The exposed face of a β-sheet poses an awkward chemical problem: it offers little depth for burying side chains, and its small hydrophobic patches lie among polar and charged groups that must be paired or left in water. The site studied here, on an actinomycete protein of the 3-hydroxyacyl-ACP dehydratase FabZ family, was such a surface, made of strands and adjoining loops.

The target sequence was: MTGFPSSPVEVVERSGVTAVARVRVAADDPVFAGHFPGLPVLPGVAVVEFAHRAAVATAPGPRRLAAIESSRFLRPTFPGTTLTVHLTWDDARCAAVVSDADGVVARIKLRYEEP

The binder, a nanobody, began as: QVQLQESGGGLVQAGGSLRLSCAASRSIDNILVLNWYRQPPGMQRELVATITEDDNAAYADSVKGRFTISRDRARNTVYLQMNSLKPEDTGVYYCNARVLGPGSDRFKDYWGQGTQVTVSS

The predicted pose of the binder on its target:
Amino acid sequence: MTGFPSSPVEVVERSGVTAVARVRVAADDPVFAGHFPGLPVLPGVAVVEFAHRAAVATAPGPRRLAAIESSRFLRPTFPGTTLTVHLTWDDARCAAVVSDADGVVARIKLRYEEP
Amino acid sequence: QVQLQESGGGLVQAGGSLRLSCAASRSIDNILVLNWYRQPPGMQRELVATITEDDNAAYADSVKGRFTISRDRARNTVYLQMNSLKPEDTGVYYCNARVLGPGSDRFKDYWGQGTQVTVSS
């Protein structure tokens, strides 16, 4: 089984219904062990997982993921990069814009429910 | 790199409406988010409304249902329509644009000079 992403997500800002989180994707993150070993790329599902963890960490209360309503992946992500996740909460929905130093990497829309 | 200029503030009676405008010096299509903040007298600045590059809008609970953020891409302008105004909406309203800057943990924030909104009872 490929490794599950383990790089920690850090909340760096909260401002009303918006928040910013950061994850430094460690070059030795287990997620890379099962992805093309000679040319590692962070899988799209791992980007969604980081966005989800960021959303939960910044939610106004406990939340259970109900749906991934959309995901668009614009550029690949490589080991050692830092991702910034900008989150916008609207009731049960959270829009995540994931970026690196070169621009937007992904746009993800998540819907939650109370546990 | 982005210059913002607010307009549309003024004195209005409770229950009235105002429309704030924020003109940007260049295209706002590549800005990460556009925000309206306000600073009530003697209080800290607070987020009022936000709109993302792909038109996801959200509002502070205190203004939800009364305020609407929108933008006109052709005019490089973001708006705040404020209806059913209350005295507690009094404050200086600031337009803010957040742009991706160098480095993954650094956004650049551009601020307008602010426009005064005063709601009298």
């Amino acid at each position: 089984m490929t490794g599950f992403p383990s790089s920690p997500v850090e909340v760096v800002e909260r401002s009303g219904v918006t928040a910013v989180a950061r994850v430094r994707v460690a070059a030795d993150d287990p997620v890379f062990a099962g992805h093309f070993p000679g040319l590692p790329v962070l899988p799209g599902v791992a980007v969604v997982e980081f966005a989800h963890r960021a959303a939960v960490a910044t939610a106004p209360g406990p939340r259970r993921l109900a749906a991934i309503e959309s995901s668009r992946f614009l550029r690949p992500t490589f080991p050692g990069t830092t991702l910034t996740v900008h989150l916008t909460w609207d009731d049960a929905r959270c829009a995540a814009v994931v970026s690196d130093a070169d621009g937007v990497v992904a746009r993800i829309k998540l819907r939650y429910e109370e546990p | 790199q982005v210059q913002l200029q607010e307009s549309g503030g003024g004195l209005v009676q409770a229950g009235g409406s105002l429309r704030l405008s924020c003109a940007a010096s260049r295209s706002i299509d590549n800005i990460l988010v556009l925000n309206w903040y306000r600073q009530p007298p003697g209080m800290q600045r607070e987020l009022v409304a936000t709109i993302t590059e792909d038109d996801n809008a959200a509002y502070a609970d205190s203004v939800k249902g009364r305020f609407t953020i929108s933008r006109d891409r052709a005019r490089n302008t973001v708006y705040l329509q404020m209806n059913s105004l209350k005295p507690e909406d009094t404050g200086v309203y600031y337009c803010n644009a957040r742009v991706l800057g160098p480095g993954s943990d650094r956004f650049k924030d551009y601020w307008g000079q602010g426009t005064q909104v005063t709601v009298s009872s």

Residues are numbered sequentially along each chain, not by an antibody convention. All structures and effects on binding were computed rather than measured, and each outcome reflects how a predicted interface scored.

The first mutant, Asp105→Gly in CDR3, scored above the starting design and became the running best. The aspartate had lain against target Arg22 and formed a salt bridge with it, whereas glycine made backbone hydrogen bonds to target Arg22 and Thr84. Binder Ser104 gained a hydrogen bond to the backbone of target Thr82, and binder Ala58 shifted from target Val17 to Asp90. Removing the side chain may have let the main chain settle closer to the sheet in this design.

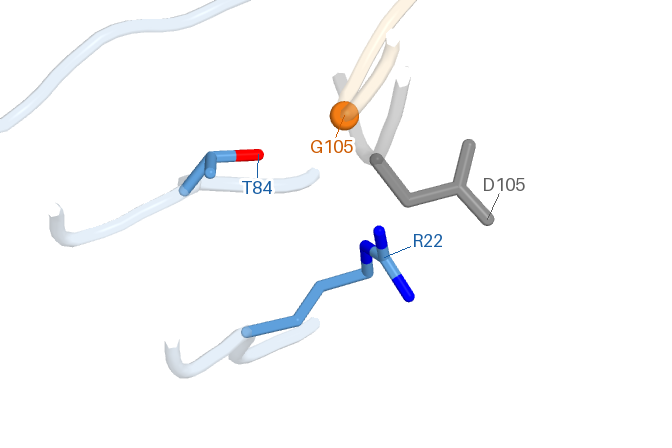
Asp105→Gly is shown with target Arg22 and Thr84, the old side chain in gray, the new residue in orange and the target residues in blue. These views use one predicted model apiece and draw its polar contacts as dashes; only those that persist from model to model count as bonds in the text.

Asn56→Gln in CDR2 scored below the running best and was discarded. Asparagine had rested on target Ala95 and hydrogen-bonded to Lys109, while glutamine only leaned against Lys109. The extra methylene probably carried the amide out of position, and a new salt bridge from binder Asp54 to that lysine did not appear to compensate.

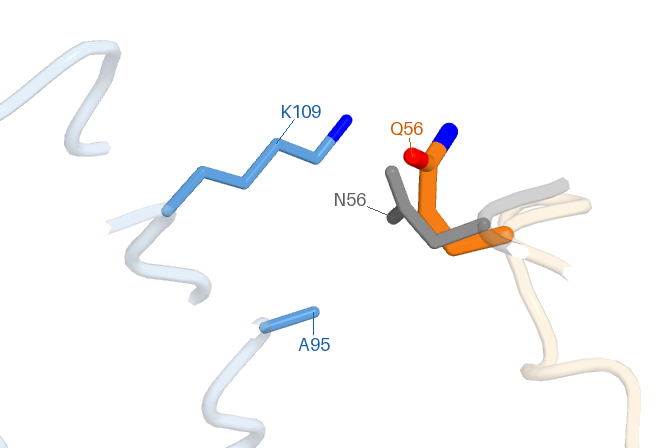
Asn56→Gln is shown with target Ala95 and Lys109.

Ser104→Ile in CDR3 scored far below the running best and was rejected. Serine had fitted against target Thr82 and Ala101, with a hydrogen bond to the Thr82 backbone. The mutant could not be placed reliably on the target, plausibly because isoleucine removed the hydroxyl and added branched bulk where the loop approached closely.

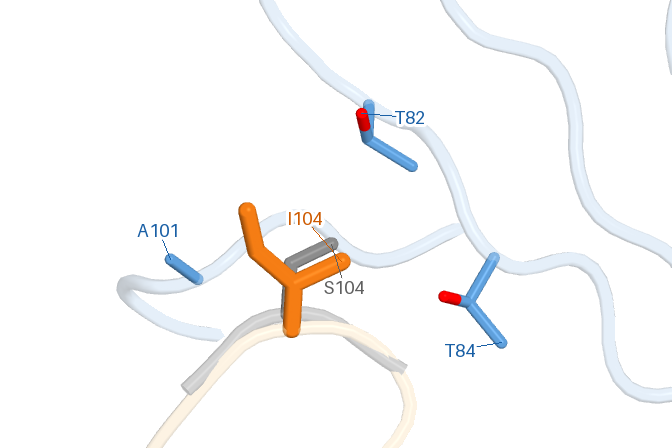
Ser104→Ile is shown with target Thr82, Thr84 and Ala101.

With Thr52→Ile in CDR2, the design scored below the running best, so threonine stayed. It had only grazed target Thr88, and isoleucine brushed His86, Thr88, Ala95 and Val97 without settling on any. Binder Asp54 gained a salt bridge to target Lys109 and binder Phe107 reached target His86, but binder Asn56 lost its hold on Ala95 and Lys109, and binder Ala58 left target Asp90. The larger side chain seems to have unsettled its neighbours.

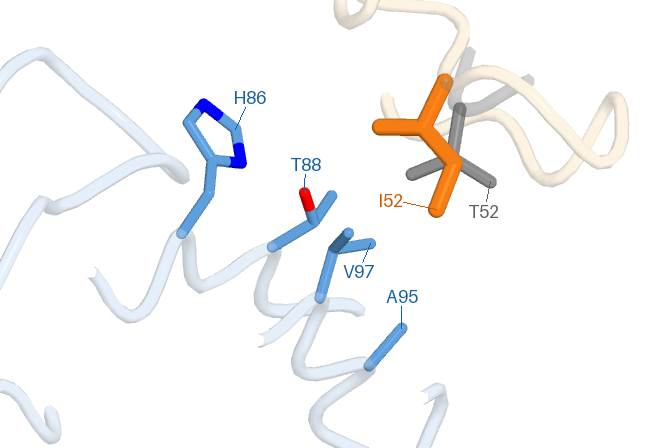
Thr52→Ile is shown with target His86, Thr88, Ala95 and Val97.

Ala57→Lys, also in CDR2, scored above the running best and was carried forward. Both residues made only marginal contact with target Asp90, although binder Ala58 regained its packing on target Val17. A longer-range attraction between lysine and the aspartate is possible, but the contacts did not clearly explain the gain.

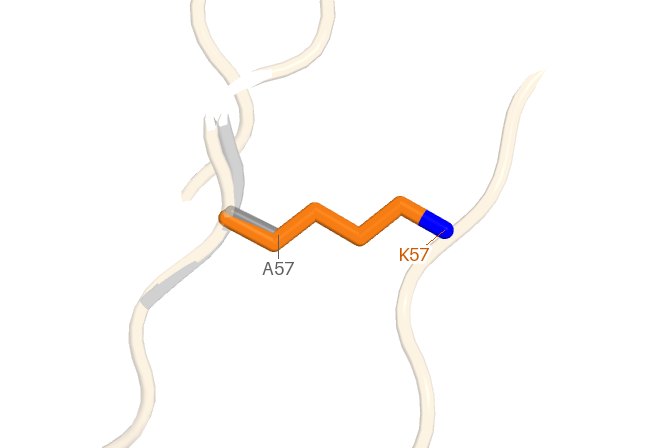
Ala57→Lys is shown, with no target residue near enough to be drawn.

The adjacent change, Ala58→Val, scored far below the running best and was dropped. Alanine had sat against target Val17, and with valine no dependable binding mode emerged. A space suited to a methyl group may have been too tight for a β-branched side chain, even beside a hydrophobic partner.

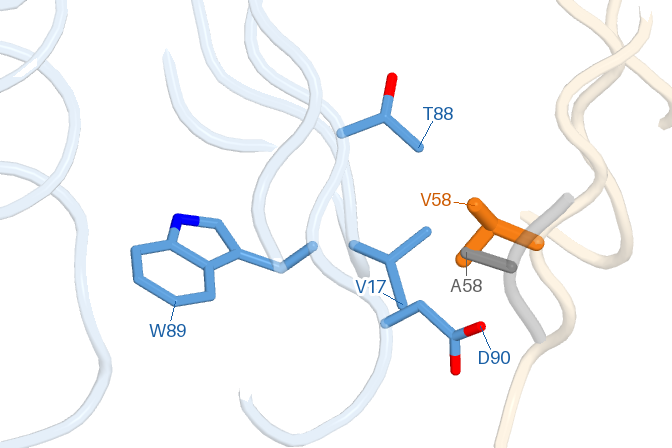
Ala58→Val is shown with target Val17, Thr88, Trp89 and Asp90.

A mutant combining Asp54→Lys in CDR2 with Arg98→Leu and Leu100→Asn in CDR3 scored far below the running best and was set aside. Asp54 had formed a salt bridge with target Arg107, Arg98 another with target Glu13, and Leu100 had covered target Ser99 and Gly103. The new complex was too uncertain to interpret. Charge reversal beside an arginine, loss of an ion pair and loss of nonpolar packing could each have contributed, but their effects were inseparable.

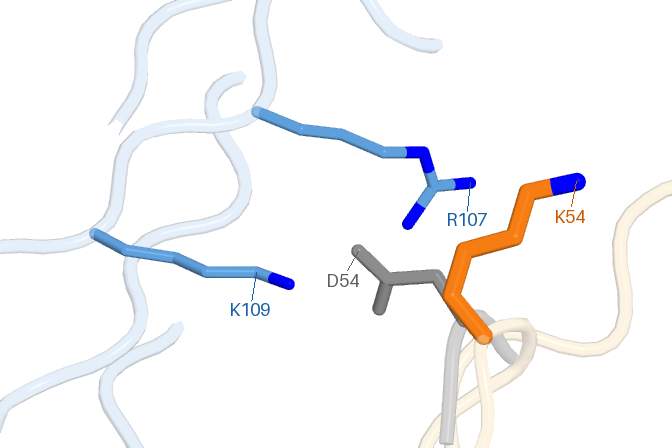
Asp54→Lys is shown with target Arg107 and Lys109, the mutant laid onto the earlier design's pose.

The reversion Gly105→Asp scored about level with the running best, and glycine was retained. Glycine's backbone hydrogen bond to target Thr84 gave way to glancing contacts with Arg22 and Thr84, and the original salt bridge did not return. Binder Ser104, however, gained hydrogen bonds to the backbone of target Asp100 and Ala101. These may have offset the loss, suggesting that glycine's earlier advantage depended on its context.

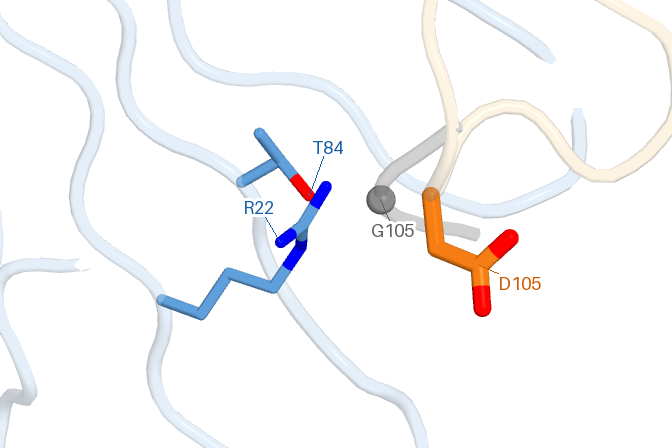
Gly105→Asp is shown with target Arg22 and Thr84.

Together, Val33→Ser in CDR1, Asn56→Ile in CDR2 and Pro102→Leu in CDR3 scored above the running best, and all were kept. Serine only skimmed target His86, on which valine had packed. Isoleucine gave up the hydrogen bond to target Lys109 but lay against both that residue and Ala95, a reasonable fit because much of a lysine side chain is hydrocarbon. Leucine reached target Asp102, where proline had made no lasting contact, and binder Gly103 gained a main-chain hydrogen bond to the backbone of target Ala101. No single change could be credited.

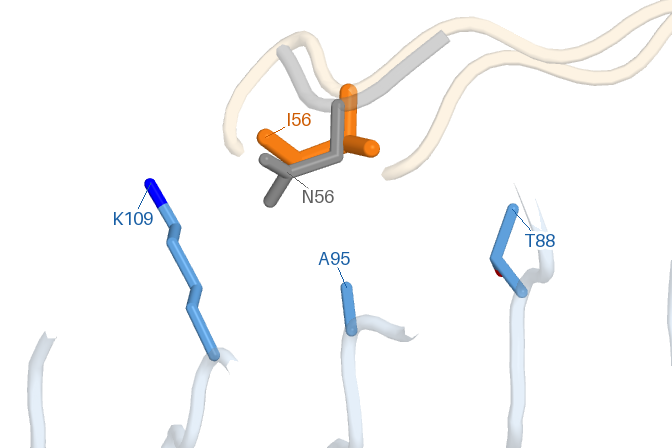
Asn56→Ile is shown with target Thr88, Ala95 and Lys109.

Leu32→Ile in CDR1 scored above the running best and replaced it. Leucine had by then only a faint contact with target Val97, whereas isoleucine packed against target His86, as binder Phe107 now also did. Since the two residues are isomers, the benefit probably came from shape, with the shifted branch giving a closer fit around the histidine ring.

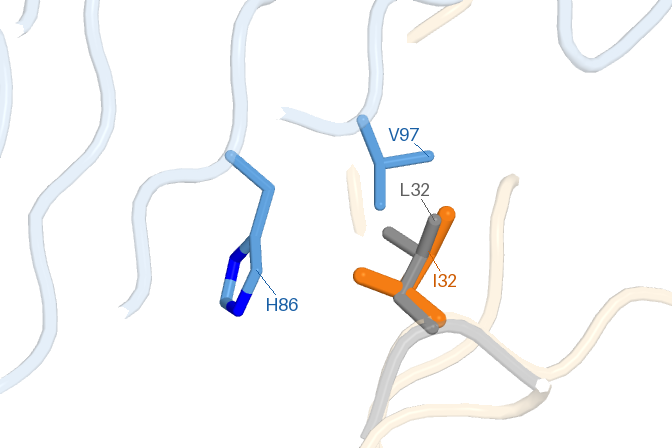
Leu32→Ile is shown with target His86 and Val97.

Gly103→Trp in the binder's CDR3 scored below the running best and was not adopted. The hydrogen bond between the glycine backbone and that of target Ala101 disappeared, and tryptophan scarcely met the alanine. Glycine may have allowed a loop conformation that the bulky residue could not easily hold.

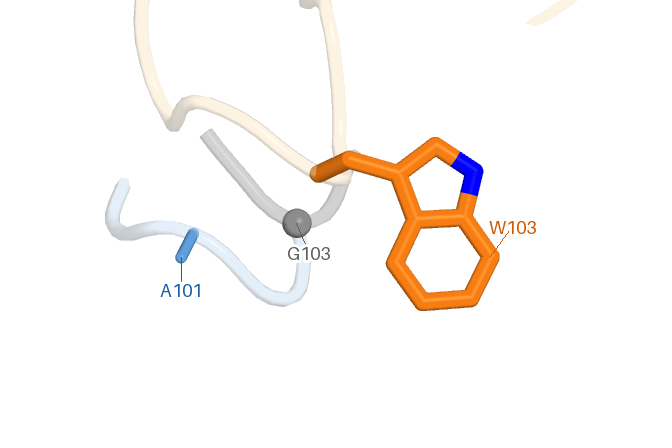
Gly103→Trp is shown with target Ala101.

The mutant carrying Ile32→Tyr and Ser33→Asp in CDR1, with Tyr59→Arg in CDR2, scored far below the running best and was discarded. Ile32 had rested on target His86, while Ser33 and Tyr59 had been in light contact with target His86 and Val17, respectively. No trustworthy arrangement was predicted afterwards. Crowding by tyrosine or a poorly accommodated new charge could have been responsible, but the cause was not isolated.

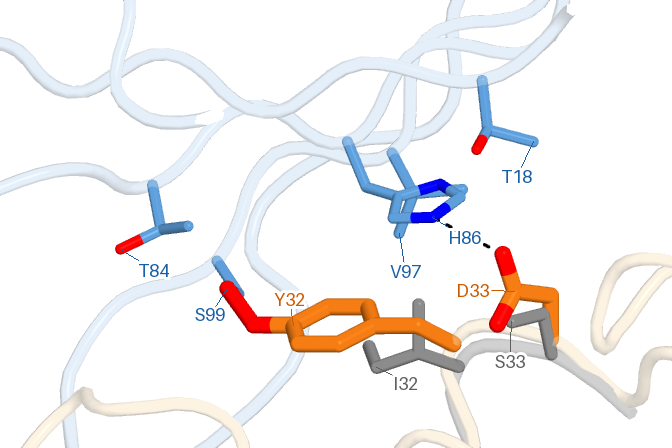
Ile32→Tyr and Ser33→Asp are shown with target Thr18, Thr84, His86, Val97 and Ser99.

Tyr59→Phe scored on a par with the running best, which stayed unchanged. Either ring merely grazed target Val17, and added packing of binder Ile56 on target Thr88 brought no evident benefit. The tyrosine hydroxyl thus appeared dispensable.

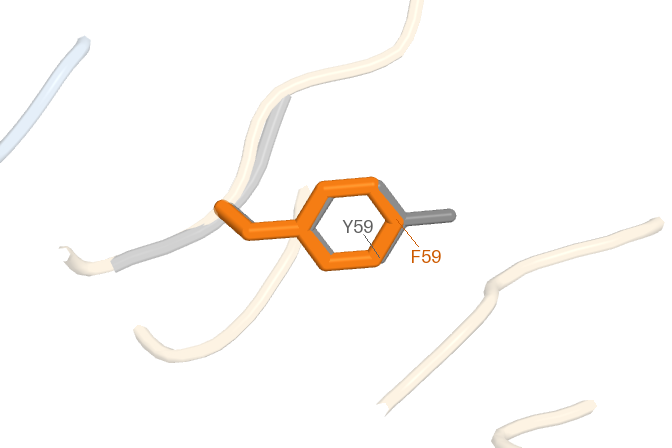
Tyr59→Phe is shown, with no target residue near enough to be drawn.

Ile56→Lys scored far below the running best, and isoleucine was kept. Lysine still lay against target Ala95 and Lys109, but the salt bridge between binder framework Lys64 and target Asp90 was lost. Placing a positive charge beside Lys109 was probably unfavourable, which would explain how the same packing partners could yield so different an outcome.

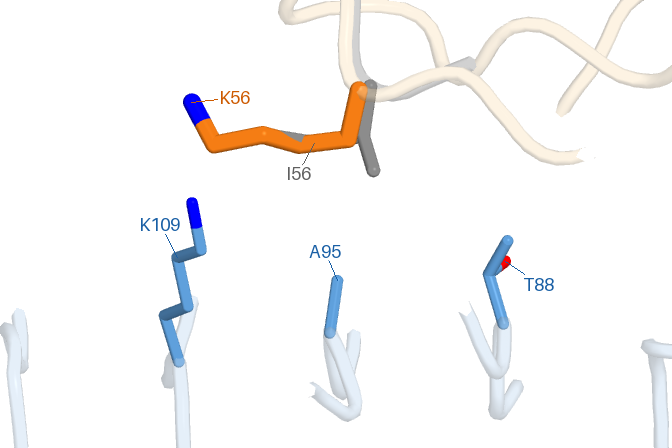
Ile56→Lys is shown with target Thr88, Ala95 and Lys109.

When Ser33→Lys, Asp54→Asn and Arg98→Lys were made together, one in each CDR, the mutant scored far below the running best and was rejected. Ser33 had been at the edge of target His86, while Asp54 and Arg98 had paired with target Arg107 and Glu13. The mutant had no well-defined position on the target. Although two changes looked conservative, asparagine lacks aspartate's charge and lysine lacks arginine's broad hydrogen-bonding group. Either could have mattered, as could the added bulk and charge at position 33.

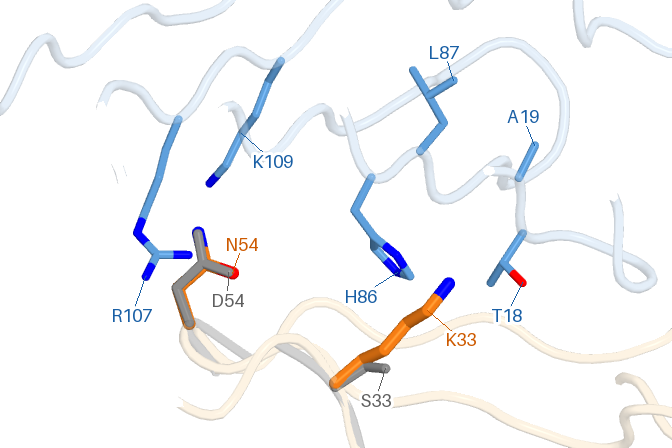
Ser33→Lys and Asp54→Asn are shown with target residues including Thr18, His86, Arg107 and Lys109, the mutant laid onto the earlier design's pose.

Tyr59→Ser scored about the same as the running best and was not carried forward. Serine, like tyrosine, made only passing contact with target Val17, so even the aromatic ring seemed to add little to predicted binding.

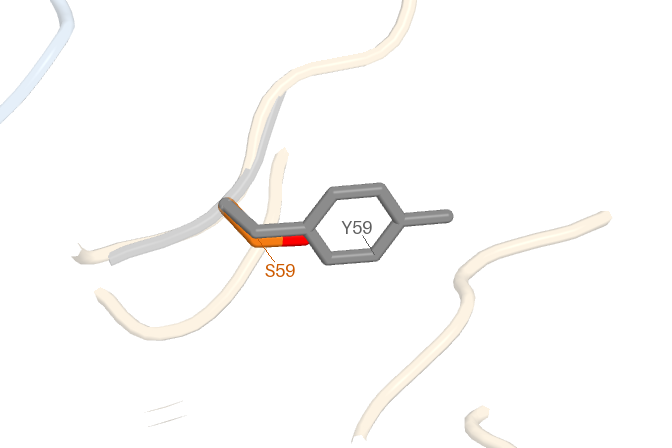
Tyr59→Ser is shown, with no target residue near enough to be drawn.

The best design overall was the one reached with Leu32→Ile, which also carried Val33→Ser, Asn56→Ile, Ala57→Lys, Pro102→Leu and Asp105→Gly. It scored far above the starting design, and its interface was predicted with confidence.

Its sequence was: QVQLQESGGGLVQAGGSLRLSCAASRSIDNIISLNWYRQPPGMQRELVATITEDDIKAYADSVKGRFTISRDRARNTVYLQMNSLKPEDTGVYYCNARVLGLGSGRFKDYWGQGTQVTVSS

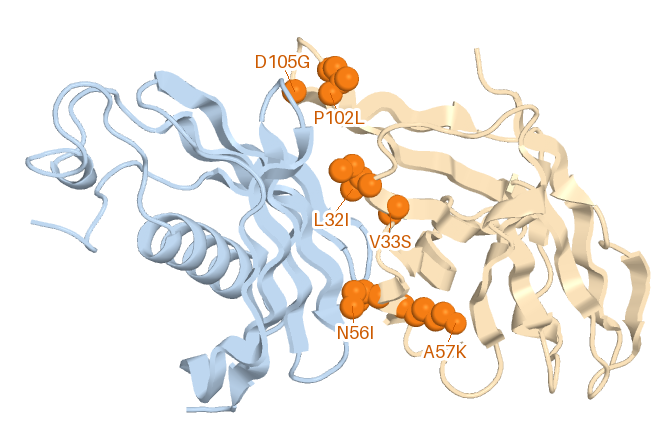
The whole final complex is shown with the target in pale blue, the binder in pale orange and the side chains that differ from the start as orange spheres.

The predictions favoured a binder that laid closely fitting nonpolar side chains across the sheet: Ile32 on target His86, Phe107 on Val20, Thr84 and His86, Ile56 on Ala95 and Lys109, and Leu100 and Leu102 along the target segment from Ser99 to Gly103. Complementary charges surrounded this packing, with binder Glu53 and Asp54 facing target Arg107, Arg98 facing Glu13, and Lys64 facing Asp90 and Asp91. Lysine was also preferred to alanine at binder position 57. Binder Tyr37, Leu47 and Thr50 covered target Ser15 and Thr18, though these contacts, like several of the others, were never tested individually.

Where the chains came close, the predictions favoured small binder residues, namely Ala58, Gly103, Ser104 and, less consistently, Gly105, while position 59 tolerated both phenylalanine and serine. They disfavoured added bulk at positions 52, 58, 103 and 104, glutamine and especially lysine at 56, and the combined changes that disturbed the salt bridges of Asp54 and Arg98 or brought bulk and charge to positions 32 and 33.